The target is a MATH domain-containing protein from Araneus ventricosus.

Target sequence: MNNGRSEYFFSWFIENYSYCWHKNGEKLVSPNFTIYDLEGTIWNLQLYPRGMRNEDEGHISLFLDRSKQDDGPENVSINYELSFLAADGSAICSGETEYEFKRGKGYGYGKFLKMDKILLRRNSDYLPEDILTVSCKIWKGEGKVQNIGQSSARSRIRVEKNSFLLIVEQNNM

Starting minibinder sequence: MLRRFKVIITIIGRGTIPEDDNPVLEQELTQQDGTLLRVRQRIDKDGNALVTVEYFDPDGKLLFRKELTVKADETEAVVIID

Modelled complex:
């Protein structure tokens, strides 16, 4: 059916990003998403606001991770591009690579972007409304892009004091 | 009718928790078919996660809801929607 390059696109919006309390070595993980056209493999993005390893300190680390819980092949080879996007949709930074993922393994960048680039600037273009926009494009094959799949996620960080305040969307009915 | 599938919930936010504060993380995934998966996590001061999973059809109708507790030494939970 597909005679060209199949691409899957995942957008991850991290709301209230400046609230991140994560220390070096601690991460925020996107919802897991399934790519049915890649034999049902399950993936997530892992973001370390203050770097994954000691040598990454001062940087945001970003990795694509393959879940150990999926029922797909032991190894899957893909191309992917990770990006942080500005308000106008342009890339603040990006990295593209090809990698063979075993189940339960991740790959990416320990020093994806210096923290100061987005946190110390009061530039609404890079962190509009305190939202960090992360983009992941995954593809296999070559040639003309066909059969684009996509999903998106939001992660909202907040802190509650002594009283529980739940903000619930009215999605029933 | 629900399709049987696996939801993998990665527990996050298990860093230093400020005294008297309870971090809450809400996550929503809008999937390719328009369905919505919502996961809310609240990490207590002992590191245990109270997790709520909700699944909605593209019209916003709730199809599935489950609550679970994930102990501090666990990093993932798997929920089967069937």
């Amino acid at each position: 059916m597909n005679n060209g390059r199949s691409e899957y696109f995942f957008s991850w919006f991290i709301e209230n990003y400046s609230y991140c309390w994560h220390k070096n070595g601690e991460k925020l993980v996107s919802p897991n998403f399934t790519i049915y056209d890649l034999e049902g493999t399950i993936w997530n993005l892992q973001l370390y606001p203050r770097g994954m390893r000691n040598e990454d300190e001062g940087h945001i680390s970003l990795f694509l991770d393959r879940s150990k819980q999926d029922d797909g092949p032991e190894n899957v080879s893909i191309n992917y591009e990770l990006s942080f996007l500005a308000a106008d949709g342009s890339a603040i930074c990006s990295g593209e690579t090809e990698y063979e993922f075993k189940r339960g393994k991740g790959y990416g960048y320990g020093k994806f972007l210096k923290m100061d680039k987005i946190l110390l600037r009061r530039n609404s273009d890079y962190l509009p409304e305190d939202i960090l926009t992360v983009s992941c494009k995954i593809w296999k094959g070559e040639g003309k892009v066909q059969n684009i799949g996509q999903s998106s996620a939001r992660s909202r960080i907040r802190v509650e004091k002594n009283s529980f305040l739940l903000i619930v969307e009215q999605n029933n009915m | 009718m629900l399709r049987r599938f696996k939801v993998i919930i990665t527990i996050i936010g298990r860093g230093t928790i400020p005294e008297d504060d309870n971090p809450v993380l809400e996550q929503e995934l809008t999937q390719q078919d328009g369905t919505l998966l919502r996961v809310r996590q609240r990490i207590d001061k002992d590191g245990n996660a109270l997790v709520t999973v909700e699944y909605f059809d593209p019209d916003g109708k709730l199809l599935f809801r489950k609550e679970l507790t994930v102990k501090a030494d666990e990093t993932e939970a798997v929920v089967i929607i069937d």

All structures here are computer models, and every effect on binding is predicted from them rather than measured.

Q: Binder E26, in strand 2, makes a backbone hydrogen bond with target R156 and a salt bridge with target R158. What does the mutation E26L do?

A: It is predicted to be severely damaging. Leucine keeps the backbone bond but cannot form the salt bridge. The binder shifts, and its N22 loses backbone pairing with target E160. Losing the acid beside these arginines may contribute. The starting design remains the parent sequence, the best so far, on which each round builds.

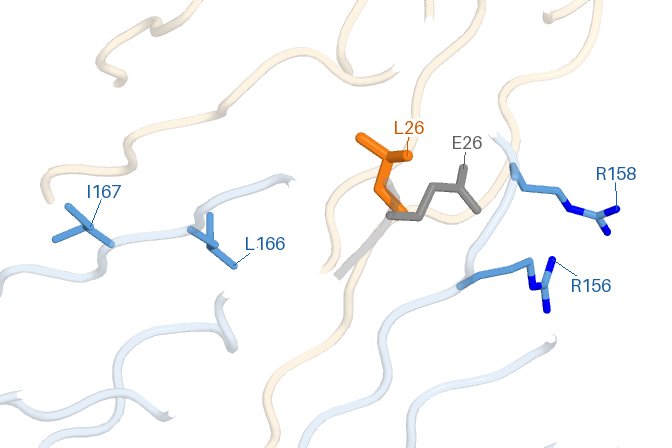
E26L near target R156 and R158, with the old side chain gray, the new one orange and target residues blue. Throughout, dashed lines are the polar contacts of just the one model drawn; the text counts only contacts that most of the models share.

Q: In binder strand 2, L29 rests against target F33, and the nearby loop residue Q32 lies against target G149. How do L29E and Q32R fare together?

A: The calculation strongly disfavors them, and both are dropped. The binder cannot be placed reliably, so its new contacts are unknown. A charge beside phenylalanine is plausibly costly, but either mutation could be responsible.

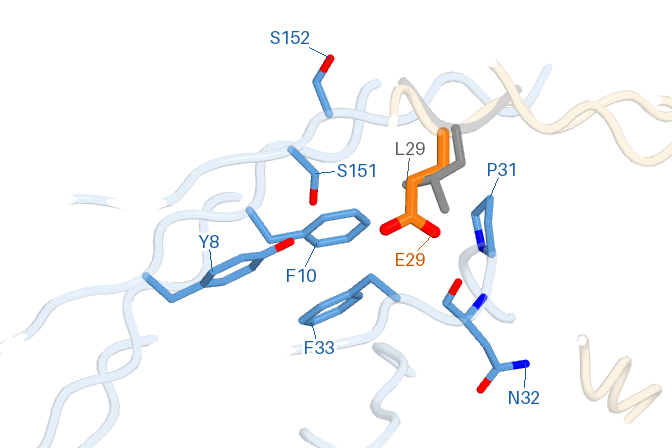
L29E, overlaid on the earlier pose, near target F10, P31 and F33.

Q: Binder P23, in strand 2, contacts target W21, while binder Q32 meets target G149. What follows from P23D with Q32E?

A: A much weaker binder is expected, so the parent sequence stands. E32 still meets target G149, but D23 finds no stable partner and the binder moves. Aspartate is probably a poor neighbor for tryptophan, although the round does not separate the mutations.

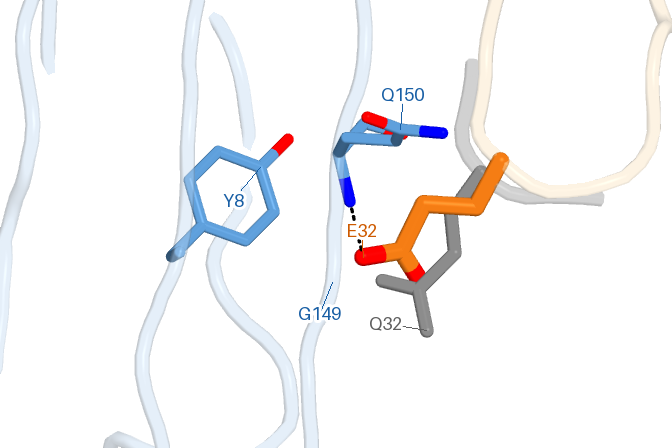
Q32E near target Y8, G149 and Q150.

Q: Suppose the binder proline beside target W21 is changed alone, by P23L. What happens?

A: The mutation is predicted to be tolerated, without a gain, and is not kept. L23 contacts target W21 and also I157, while binder T16 loses touch with target K23. Leucine seems to suit this hydrophobic patch about as well as proline.

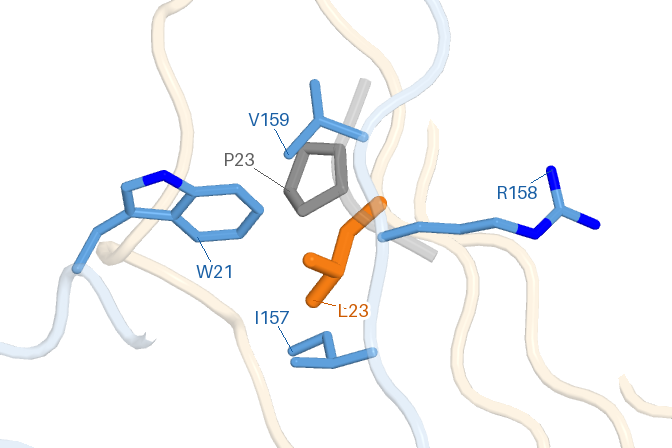
P23L near target W21 and I157.

Q: Binder E26 pairs with the backbone of target R156 and bridges to target R158. What about E26F?

A: The calculation is essentially indifferent, and E26 stays. F26 keeps the backbone bond and lies against target R156, while binder D20 picks up a salt bridge with target R158. The original bridge is thus replaceable. A flat ring against arginine, helped by the substitute bridge, may compensate in a way leucine did not.

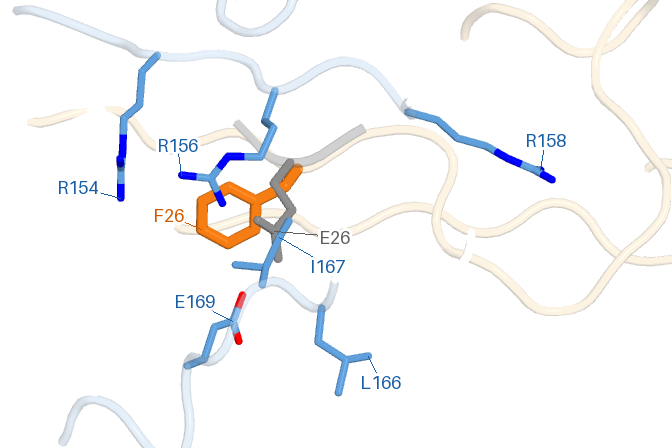
E26F near target R154, R156 and R158.

Q: Binder Q27, in strand 2, touches target P31 and S155 and hydrogen-bonds to S155 and the target V29 backbone. What is the effect of Q27S?

A: It is predicted to be advantageous and enters the parent sequence. Serine gives up the bond to target V29 but retains the other interactions. Elsewhere, binder E76 gains a hydrogen bond to target S67 and contact with target K68. A shorter polar side chain may let the binder settle more comfortably.

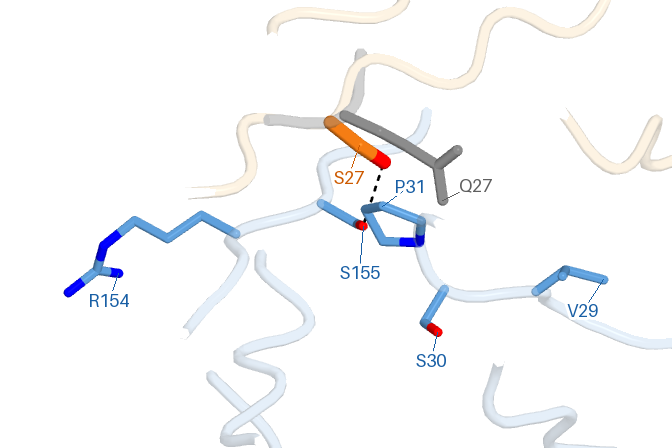
Q27S near target V29, P31 and S155.

Q: In strand 2, binder V24 pairs with the backbone of target R158 and leans on target R158 and E160, while binder E26 bridges to R158. How does V24A with E26Q compare?

A: This variant is expected to be a far weaker binder and is discarded. Both positions keep their backbone bonds but lose their side-chain interactions. Binder D20 again bridges to target R158, evidently without rescuing the design. Backbone pairing alone seems insufficient here, though the cost cannot be divided between the mutations.

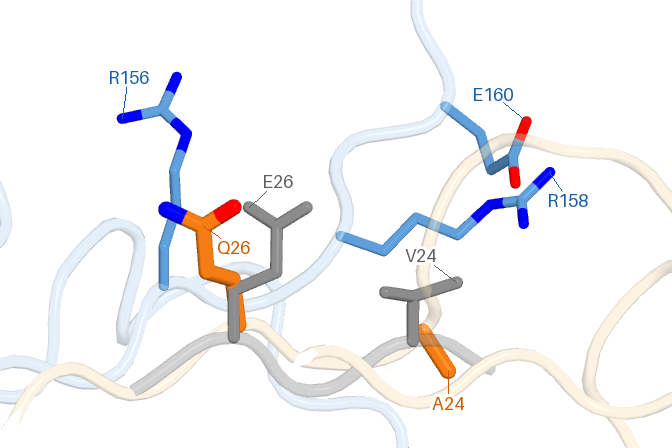
V24A and E26Q near target R156, R158 and E160.

Q: Binder loop residue I12 contacts target V29, and binder Q31, in strand 2, only grazes target Q150 and S151. What comes of I12Y with Q31M?

A: Heavy damage is predicted, and neither is retained. Y12 touches target L28 as well as V29, and M31 stays peripheral. The binder loses its E26 salt bridge and its E76 contacts. The bulky ring might disturb the fit, but it is not tested alone.

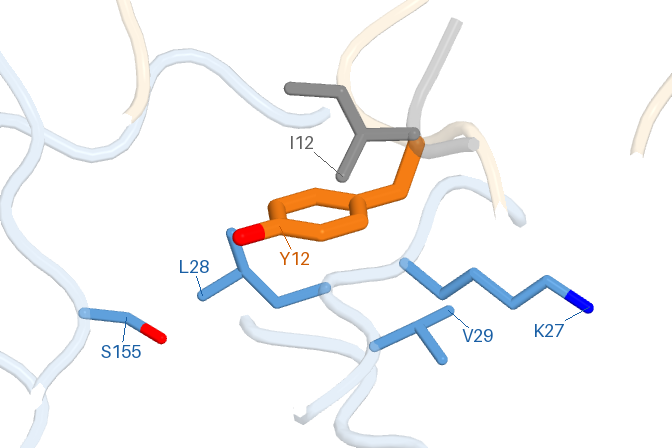
I12Y near target K27, L28 and V29.

Q: Binder R14, in a loop, has no consistent partner. Binder N22, in strand 2, pairs with the backbone of target E160 and hydrogen-bonds to target N162. What do R14K and N22H do?

A: The pair is predicted to be tolerated, with no benefit, leaving the parent sequence unchanged. K14 also lacks a partner, and H22 keeps only the backbone pairing. The bond to target N162 therefore looks dispensable.

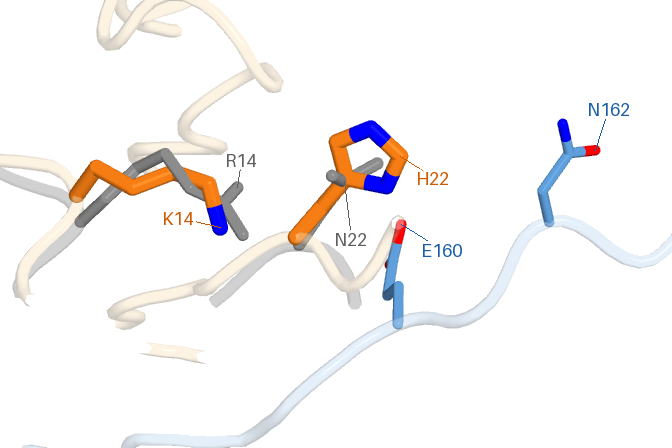
N22H and R14K, with target E160 and N162.

Q: Binder R42, in strand 3, forms a salt bridge with target E160. How is R42K judged?

A: Binding is expected to stay about the same, so arginine remains. Lysine preserves the bridge and lies against target E160, suggesting that either positive side chain serves.

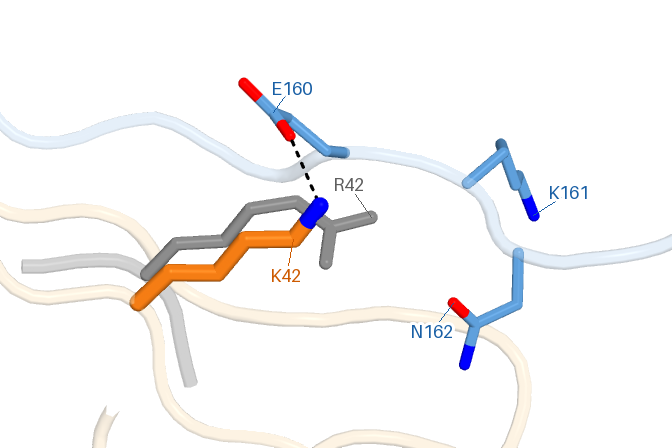
R42K near target E160, K161 and N162.

Q: Binder I9, in strand 1, makes only glancing contact with target N32. What does I9R bring?

A: The calculation neither favors nor disfavors it, and it is not adopted. R9 forms a backbone hydrogen bond to target N32, and touches and hydrogen-bonds to target Q69. However, binder I8 loses its own bond to N32 and its contact with target I42, and binder K6 loses its bridge to target D71. Gains and losses apparently cancel.

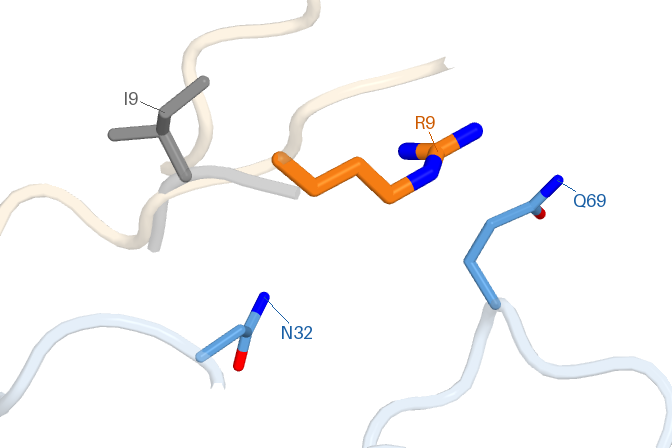
I9R near target N32 and Q69.

Q: Binder loop residue D20 brushes target E160, K161 and N162, and binder V24 sits against target R158 and E160. What is the result of D20L with V24Y?

A: The combination is strongly disfavored by the calculation and set aside. L20 remains marginal. Y24 keeps its interactions with target R158 but loses E160, and binder N22 no longer pairs with E160 either. Tyrosine may be too large for this stretch, though removing an acid near target K161 could also matter.

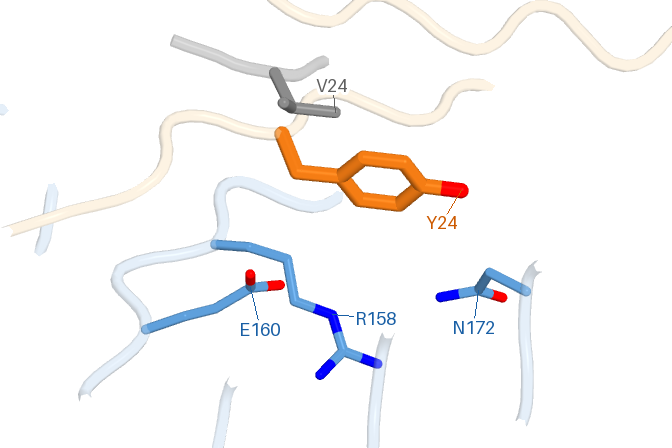
V24Y near target R158, E160 and N172.

Q: Binder loop residue T16 touches target K23 and hydrogen-bonds to target E26, while binder P23 contacts target W21. How do T16S and P23I perform?

A: A stronger binder is expected, and both join the parent sequence. S16 preserves the threonine's interactions, and I23 touches target I157 as well as W21. Binder R40 loses both a potentially repulsive approach to target R158 and a bridge to target E160. Isoleucine's preference for strands may help, but leucine reached I157 without benefit, and neither mutation can be credited alone.

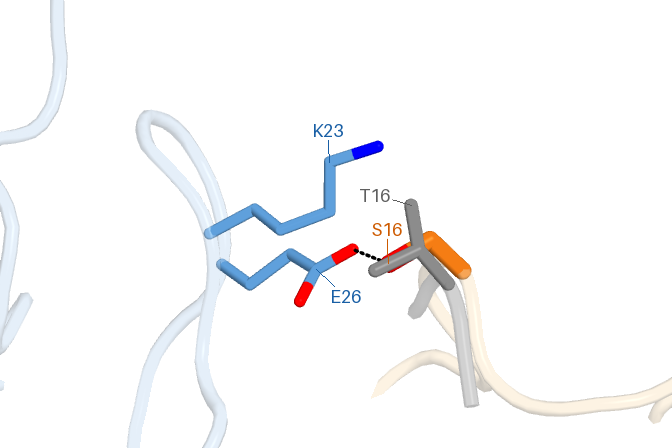
T16S near target K23 and E26.

Q: Binder V78, in strand 6, now only skims target Q69. What happens with V78I?

A: It is predicted to be highly damaging, so valine stays. I78 makes fuller contact with target Q69, but binder I17 loses target W21, binder I23 loses target I157, and binder R40 again approaches target R158. The extra methyl group may unsettle the wider fit, although the local contacts do not explain so large a loss.

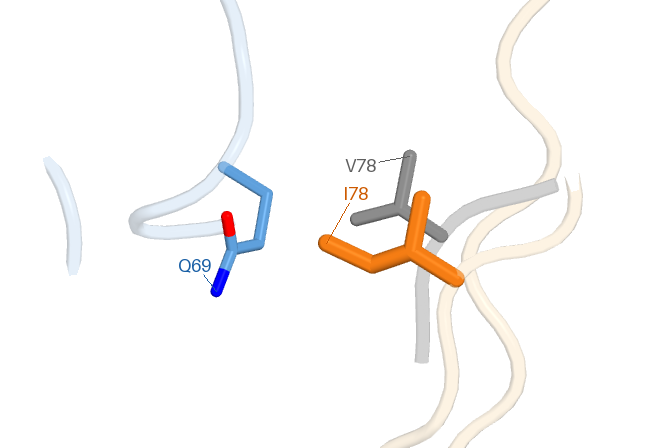
V78I beside target Q69.

Q: Binder T10, in strand 1, touches target V29 and hydrogen-bonds to target N32 and N44. Binder loop residue G15 lightly meets target E26. What do T10S and G15S change?

A: Little changes in predicted binding, and neither is carried forward. S10 keeps the hydrogen bonds but loses target V29, while S15 bonds to target W21 and contacts target E26. The new interactions may just offset the missing methyl group.

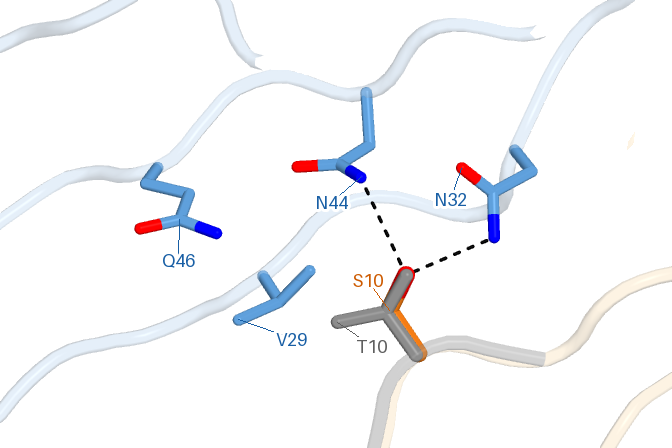
T10S near target V29, N32 and N44.

Q: Binder I12 lies against target V29. What does I12M do alone?

A: It is predicted to be tolerated but no better, so the parent sequence holds. M12 has no lasting target contact, and small gains and losses appear elsewhere. Contact with target V29 from this position appears inessential.

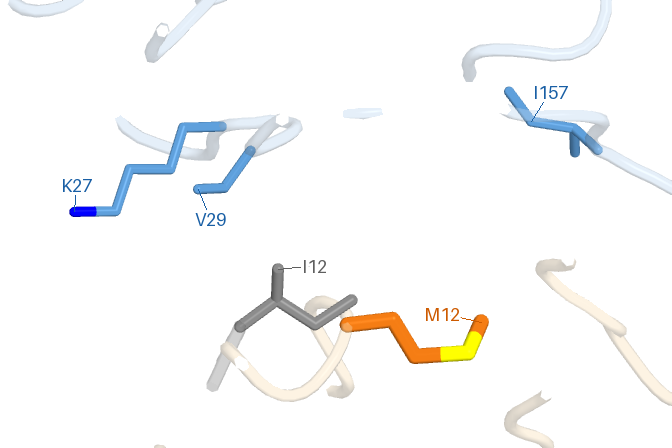
I12M near target K27, V29 and I157.

Q: Next to binder I12, which touches target V29, loop residue G13 has no regular partner. What happens when I12M is combined with G13P?

A: The calculation favors the pair, which enters the parent sequence. M12 now contacts target W21. P13 makes a backbone hydrogen bond to W21 and nestles against target W21, H22 and E26, although binder T10 loses its hydrogen bonds and binder K6 its salt bridge. Since I12M alone was neutral, proline appears decisive, at least alongside methionine. It may stiffen the loop in a shape that fits the tryptophan.

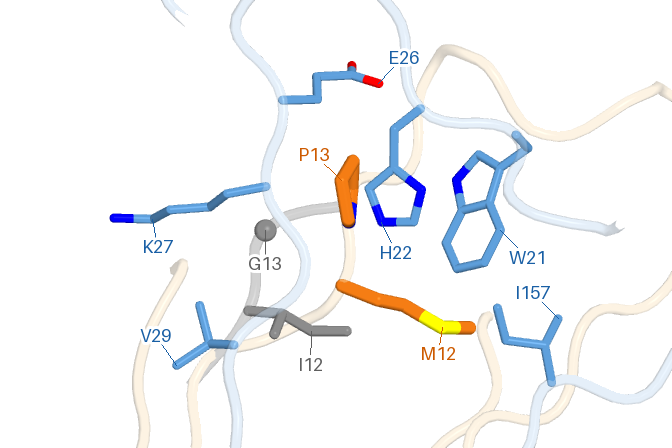
G13P and I12M near target W21, H22 and E26.

The best design overall carries I12M, G13P, T16S, P23I and Q27S. It is expected to be a much stronger binder than the start, and its interface is modelled with confidence.

Final sequence: MLRRFKVIITIMPRGSIPEDDNIVLESELTQQDGTLLRVRQRIDKDGNALVTVEYFDPDGKLLFRKELTVKADETEAVVIID

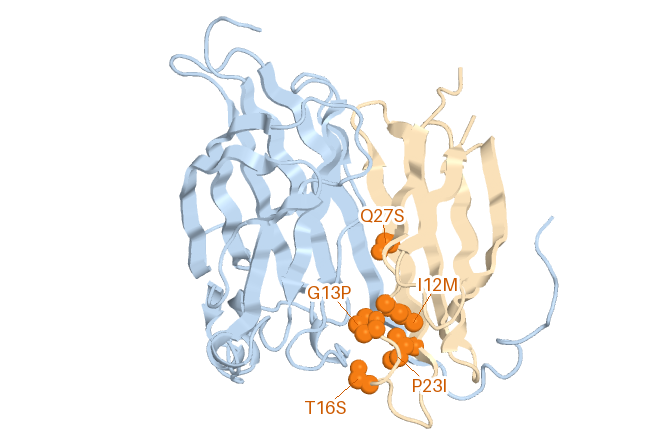
The final complex, with the target pale blue, the binder pale orange and the mutated side chains as orange spheres.

For this target, the predictions favor a binder strand whose positions 22, 24, 26, 28 and 30 pair with the backbone of target E160, R158, R156, R154 and S152. Along it, they favor valine at 24, glutamate or phenylalanine at 26, and a small polar serine at 27 facing target S155. Leucine at 29 stays near target P31, and binder I8 contacts target N32, I42 and Q69.

Around target W21, the predictions favor nonpolar side chains at binder positions 12, 13, 17 and 23, notably proline at 13 beside methionine at 12. A hydroxyl at binder position 16 suits target E26.

They disfavor leucine at binder position 26 and isoleucine at 78. Acids at 23 or 29, alanine or tyrosine at 24, glutamine at 26 and tyrosine at 12 also warrant caution, though each was disfavored only alongside another mutation. An added contact is no guarantee of a predicted gain, since it often comes with losses elsewhere.